Scientist: The target is the UPF0301 protein RED65_07299 from Bermanella: MDSTSNLKHHLLLAMPSLSDPYFGHSVCYICDHNEQGSMGLVLNKPMGIELTDVLSELDIETDKPIHFPILQGGPVSPEQGFVLYRGSESELQNMVINGDIRLTTSKDILSQLALGSGPDDVRICLGYAGWEAGQLEQELIQNAWLTVPADEELLFHTPMDQMLEKAASRIGVDMSLISGEAGHA

The starting minibinder is: SEAERKAFPRAAVHILLRRLRRLKESGEDFSDEIEHVEDVLRFLFNGQEDVPEYEEFKALAAQ

Computed backbone of the complex, before any changes:
Amino acid sequence: MDSTSNLKHHLLLAMPSLSDPYFGHSVCYICDHNEQGSMGLVLNKPMGIELTDVLSELDIETDKPIHFPILQGGPVSPEQGFVLYRGSESELQNMVINGDIRLTTSKDILSQLALGSGPDDVRICLGYAGWEAGQLEQELIQNAWLTVPADEELLFHTPMDQMLEKAASRIGVDMSLISGEAGHA
Amino acid sequence: SEAERKAFPRAAVHILLRRLRRLKESGEDFSDEIEHVEDVLRFLFNGQEDVPEYEEFKALAAQ
Repeated sequence: MDSTSNLKHHLLLAMPSLSDPYFGHSVCYICDHNEQGSMGLVLNKPMGIELTDVLSELDIETDKPIHFPILQGGPVSPEQGFVLYRGSESELQNMVINGDIRLTTSKDILSQLALGSGPDDVRICLGYAGWEAGQLEQELIQNAWLTVPADEELLFHTPMDQMLEKAASRIGVDMSLISGEAGHA
Repeated sequence: SEAERKAFPRAAVHILLRRLRRLKESGEDFSDEIEHVEDVLRFLFNGQEDVPEYEEFKALAAQ
């Protein structure tokens, strides 16, 4: 029997009742979901620095501007980099999430991006979100998250400050109407 | 190597510390940006507080 409630390649949208300082208002992409737990990347919390800033700090010169924001991917292992990208080949060490959507921790992708030869569709994260076995399922039962199937437009072509709203609209949900229930008496 | 893996996040810390210093020294009202930069630095320092950069952060945040 497989784990038929597989949320791999789905977005978790934080419900307004989720008041956690880190995960409030977040959009988290589930990279892996199985009986041992789940792993995801928060995609709408930028650090305010870009890859070109980091490369300059490391004395790595680039020929052209590189405008890839660095994201707070989640509270676990903030020293560990994760790059979500769309690509058709796997010369890099990577995990295929769905179709041509891939995840790598290899620094080689950063070198490719610096040289202008990397994939066009990327999200660069430090840290990740982790759920132990059964934990995500319990949070779903408690209505902490809405789930929406991911697609490349939501992942790579949606402004981060619009991602929560646009993802919710894919399933007919207006998040602003949910938060307007302050008078639930 | 572990040192090579940590170069990227350490670079991010250095960039943000310089930014925080400039914002606090400017004398202008950058309170929203300061709050954001401090929050990101807290995120990056989680579990990494045994470094000199953390002492600099604490001193800046106390201002």

Colleague: Every structure and every effect of a change here is a computer prediction rather than a measurement.

Scientist: What does R18Y+R19L, in the binder's first helix, do?

Colleague: It brings a large predicted loss. In the parent, the best design so far, R18 forms a salt bridge with target E57 and R19 hydrogen-bonds to the backbone of target G48. The variant cannot be placed reliably, so blaming the removal of those bonds is an inference.

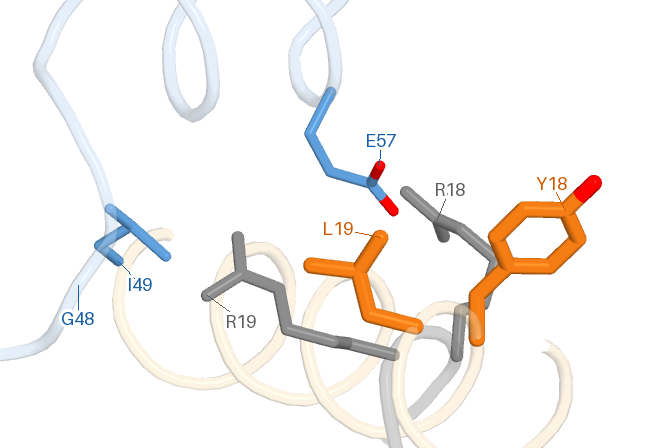
R18Y+R19L overlaid on the parent's pose, with old side chains gray, new ones orange, and target G48, I49 and E57 blue. Here and below, any dashes link polar atoms that lie close in one sampled model; the discussion ignores those that don't recur across predictions.

Scientist: What about F43H+Q48Y, in the second helix and the following loop?

Colleague: That comes out behind in the prediction. Binder F43 nestles against target Y22, M47, Q72, G74, P78 and L126, while the smaller, more polar histidine keeps only Y22. Binder Y48 makes fuller contact with target E79 than glutamine does, but the two effects cannot be separated.

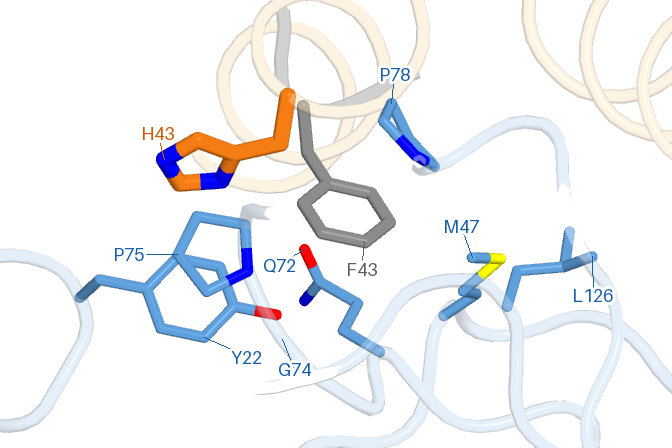
F43H beside target Y22, M47 and P78.

Scientist: And F43Q alone?

Colleague: It is predicted to diminish binding. Glutamine also retains only target Y22, and a new backbone hydrogen bond between binder R5 and target K107 does not compensate. This largely nonpolar patch seems to prefer a hydrophobic ring.

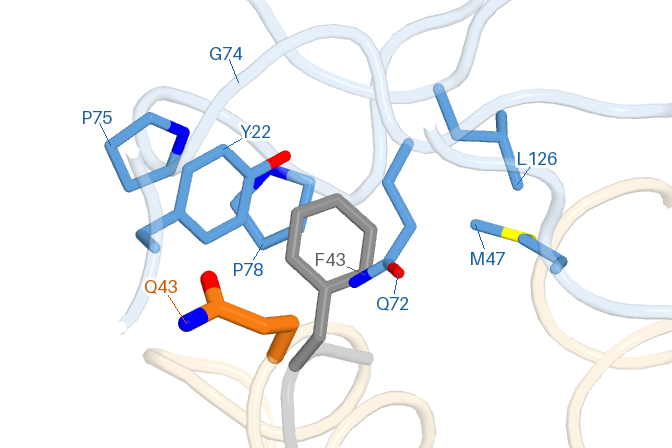
F43Q with target Y22, M47 and Q72.

Scientist: How does I15W+F43N fare, with a change in each helix?

Colleague: It falls far behind in the prediction. Tryptophan trades isoleucine's contact with target V54 for I49. Asparagine keeps target Y22 and hydrogen-bonds to Q72, but gives up the ring's other contacts. Both changes may contribute.

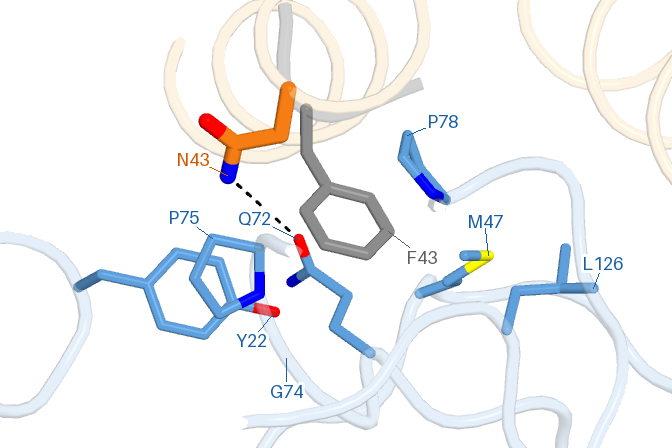
F43N near target Y22 and Q72.

Scientist: What happens with R18Q+L44A?

Colleague: The predicted loss is large. Glutamine only grazes target E57, so the salt bridge goes. In the second helix, alanine lacks leucine's reach to target M47, and neighboring binder F43 loses M47 too. Charge pairing and hydrophobic burial probably both suffer.

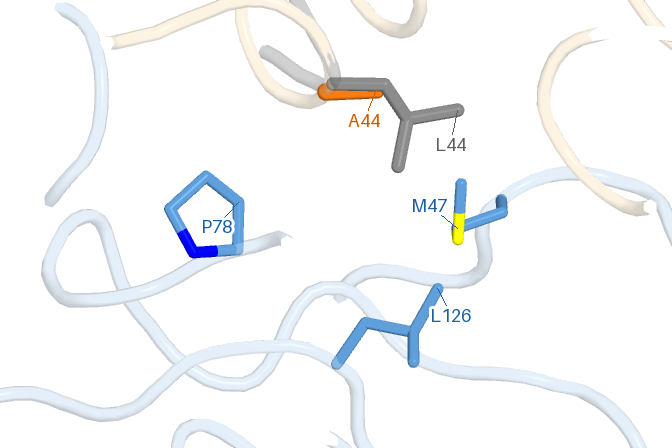
L44A with target M47, P78 and L126.

Scientist: And R19P+L44N?

Colleague: It is predicted to diminish binding sharply, with no dependable pose to inspect. Proline may disrupt the first helix besides removing the bond to target G48, and asparagine puts a polar group where leucine meets target M47.

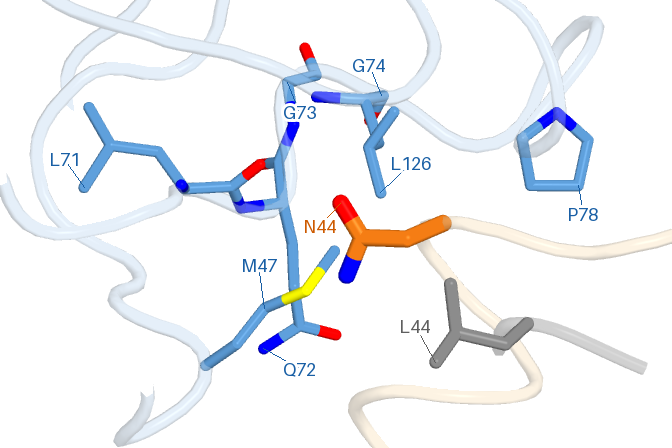
L44N overlaid on the parent's pose, near target M47, Q72 and P78.

Scientist: What does E4A do, near the start of the first helix?

Colleague: It gives a large predicted loss. Binder E4 only brushes target K107, and alanine makes no lasting contact. Elsewhere, binder F8 loses target L110 and binder H36 loses its hydrogen bond to target P46, while binder R19 gains a salt bridge with target D53. The binder may shift, but the local contacts do not explain so large an effect.

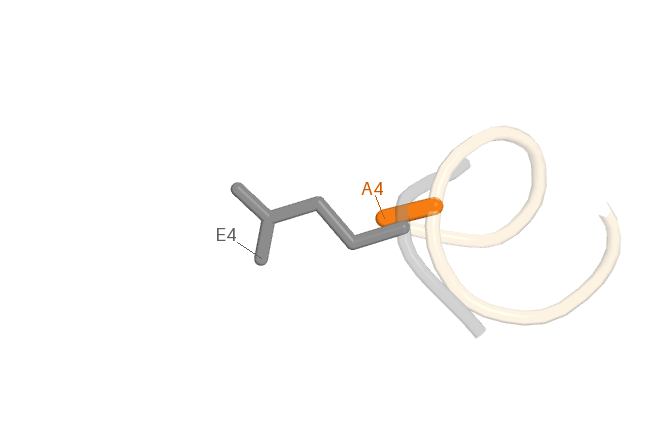
E4A with the parent overlaid on the new pose and no target residue close enough to draw.

Scientist: How about A12V+H36F, one in each helix?

Colleague: The prediction puts it far behind. Valine meets target I49 more fully than alanine. Phenylalanine lies against target M47 and G48 but cannot make histidine's hydrogen bond to the P46 backbone. Binder L44 also loses target M47, so the added bulk may unsettle the fit.

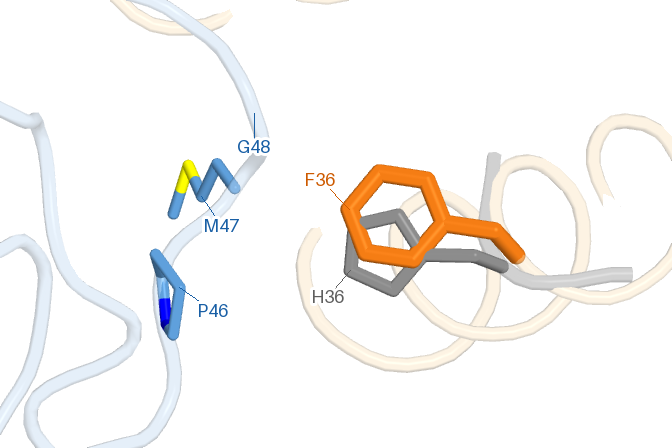
H36F beside target P46, M47 and G48.

Scientist: And I15L+L44F?

Colleague: That is a predicted loss. Binder L15 keeps isoleucine's contacts with target D53, V54 and E57. Binder F44 rests on target P78 instead of M47, and binder F43 loses M47 as well. I suspect position 44, though this round does not isolate it.

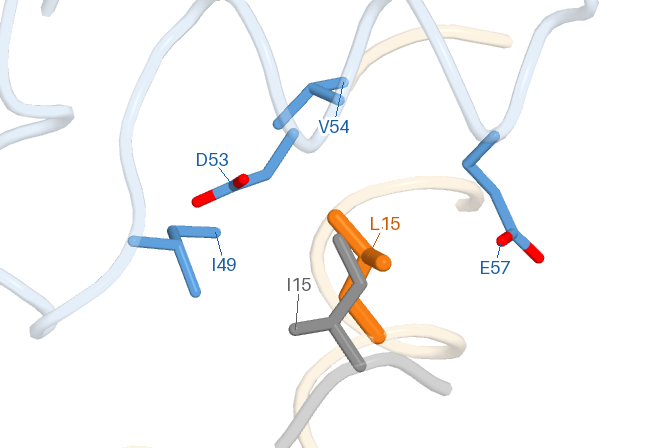
I15L with target D53, V54 and E57.

Scientist: What about A7R+I15V, both in the first helix?

Colleague: It comes out behind in the prediction. Arginine leans on target L58, which alanine hardly reaches, but the shorter valine loses target V54. Binder H14 gains a hydrogen bond to target E57, while binder H36 loses its own to target P46. Thinner hydrophobic packing may be part of the cost.

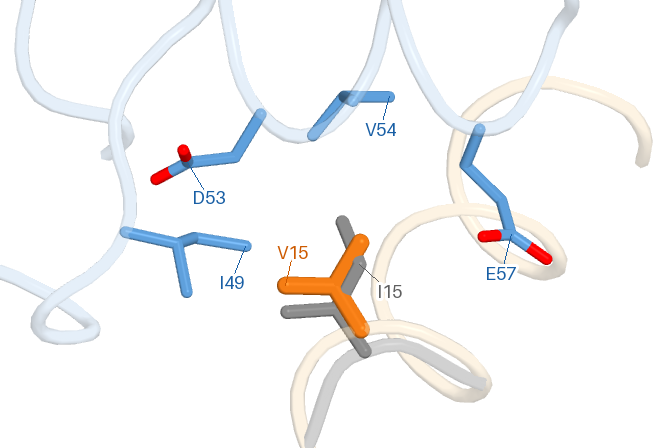
I15V near target D53, V54 and E57.

Scientist: What does P9M do in that helix?

Colleague: It is predicted to boost binding, and the variant becomes the parent. Methionine sits against target E79 just as proline does, and binder N46 gains a hydrogen bond to the backbone of target P75. Replacing proline restores a backbone hydrogen-bond donor, so a more regular helix may be the reason.

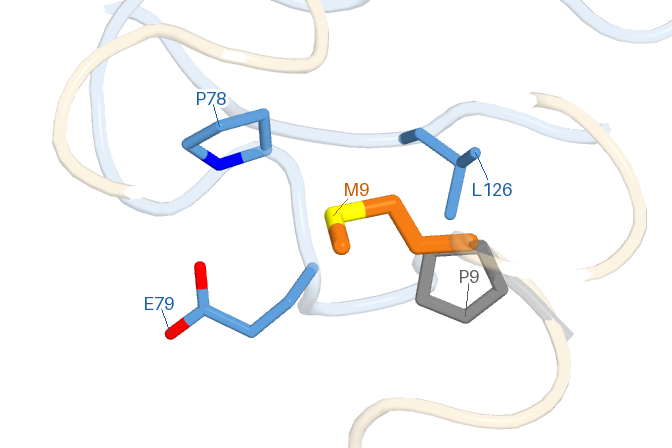
P9M with target P78, E79 and L126.

Scientist: And H14R+Q48N, in the first helix and the loop?

Colleague: The pair gives a predicted gain, and both changes carry forward. Histidine only skims target E57, whereas the longer, positive arginine lies along it and forms a salt bridge. Asparagine keeps the hydrogen bond that glutamine makes to target E79 in this parent and adds packing there. Either or both could be responsible.

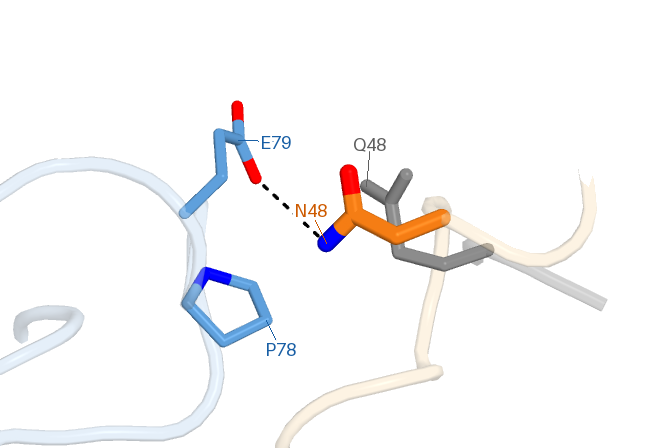
Q48N beside target P78 and E79.

Scientist: How does A7Q+R18H compare with that parent?

Colleague: It comes out about level in the prediction, so the parent stays. Glutamine adds packing against target L58, while histidine gives up the salt bridge to target E57. The effects may cancel, or binder R14 may now make R18 less important.

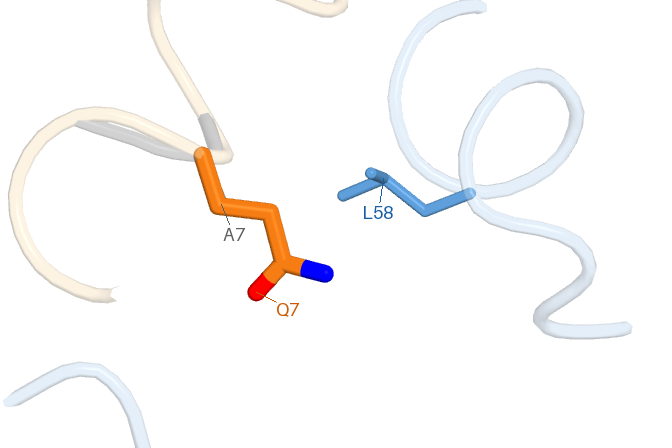
A7Q next to target L58.

Scientist: What about L44H alone?

Colleague: It is predicted to diminish binding greatly. Histidine finds no stable partner, and both it and binder F43 lose target M47. Binder F8 also loses target I70. Leucine's nonpolar shape seems to help seat the surrounding interface.

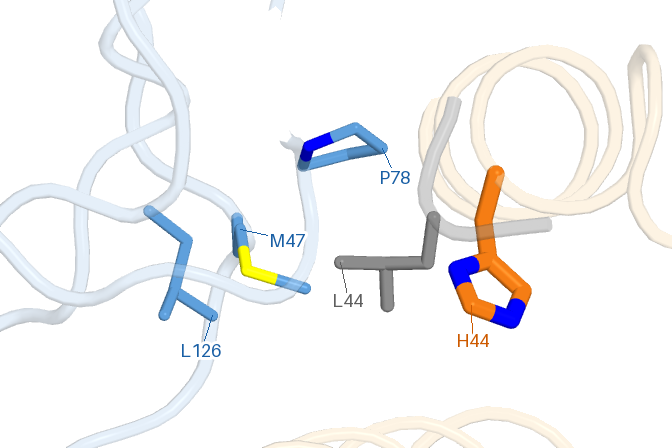
L44H with target M47, P78 and L126.

Scientist: And A11Y+V40Y, one in each helix?

Colleague: A large predicted loss follows, with no trustworthy pose. In the parent, A11 fits against target E57 and L58, and binder V40 against target M47. Tyrosine may be too bulky at either site.

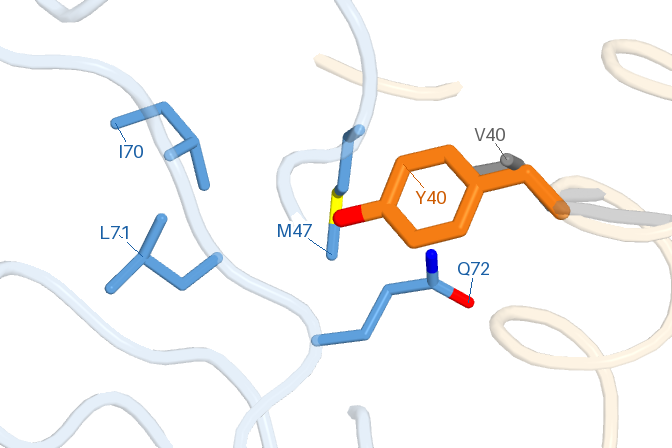
V40Y overlaid on the parent's pose, near target M47, I70 and Q72.

Scientist: What comes of A7M+N48E?

Colleague: It trails the parent in the prediction. Methionine adds contact with target L58, but glutamate loses asparagine's hydrogen bond and packing with target E79. Repulsion between the two negative charges is a plausible cause.

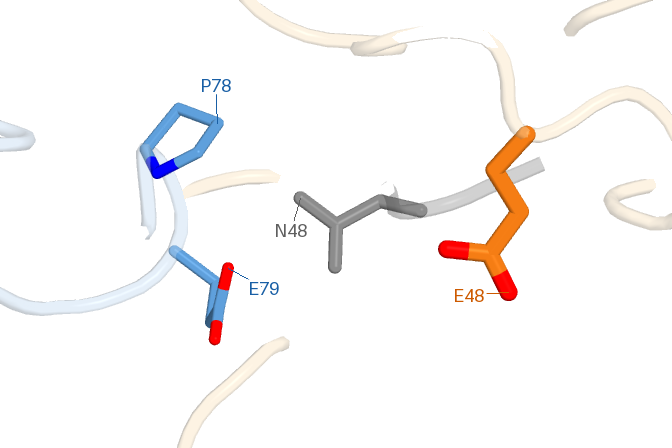
N48E near target P78 and E79.

Scientist: And N46F+N48K, both in the loop?

Colleague: That lands far behind in the prediction. Lysine forms a salt bridge with target E79, but phenylalanine loses asparagine's hydrogen bond to the target P75 backbone and scarcely meets P75 or P78. Binder K6 also loses target E79. The missing hydrogen bond may matter, though neither change appears alone.

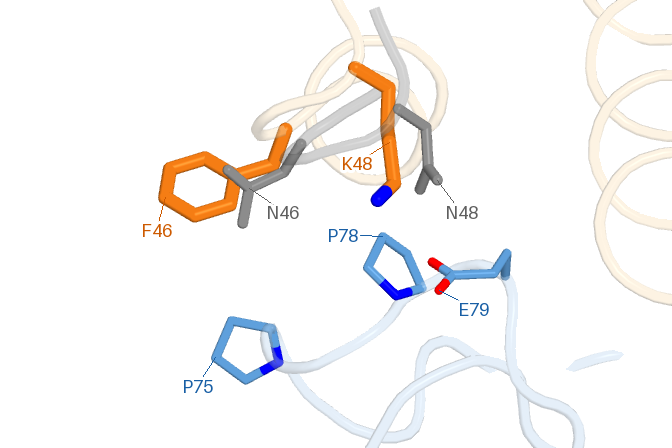
N46F+N48K with target P75, P78 and E79.

Scientist: Which design is best overall?

Colleague: The one carrying P9M+H14R+Q48N, which comes out far ahead of the start and has a confidently predicted interface: SEAERKAFMRAAVRILLRRLRRLKESGEDFSDEIEHVEDVLRFLFNGNEDVPEYEEFKALAAQ

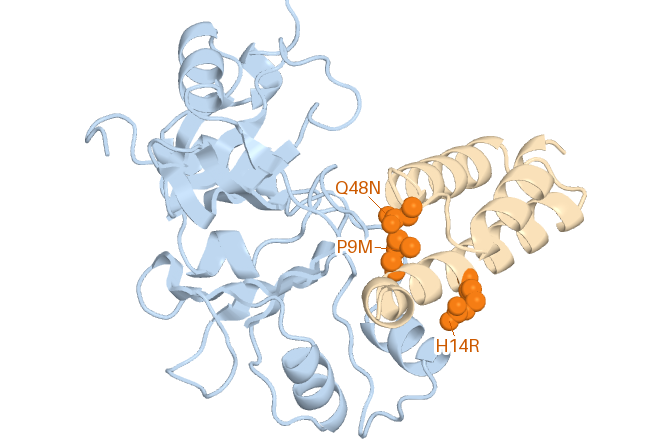
The final complex, with the target pale blue, the binder pale orange and the side chains of P9M+H14R+Q48N as orange spheres.

Scientist: So what does this target want from a binder?

Colleague: The predictions favor two closely fitted hydrophobic groups. In the binder's first helix, F8 meets target L51, V54, I70, L110 and L126, supported by the binder's small A11 and aliphatic I15 and L16. In the second, binder V40, F43 and L44 gather around target M47, with phenylalanine preferred at 43 and leucine at 44.

Around these, they favor arginine at binder 14 and perhaps 18 facing target E57, and asparagine at binder 48 facing target E79. Binder R19 and N46 supply hydrogen bonds to the target backbone at G48 and P75. Methionine is preferred to proline at binder 9, and glutamate to alanine at 4, the latter for unclear reasons.

They disfavor polar replacements at binder 43 and 44. Less certainly, since the evidence comes from paired changes, they also disfavor bulky rings at 11, 15 or 40, a negative charge at 48, and removing the hydrogen-bond donors at 19 and 46.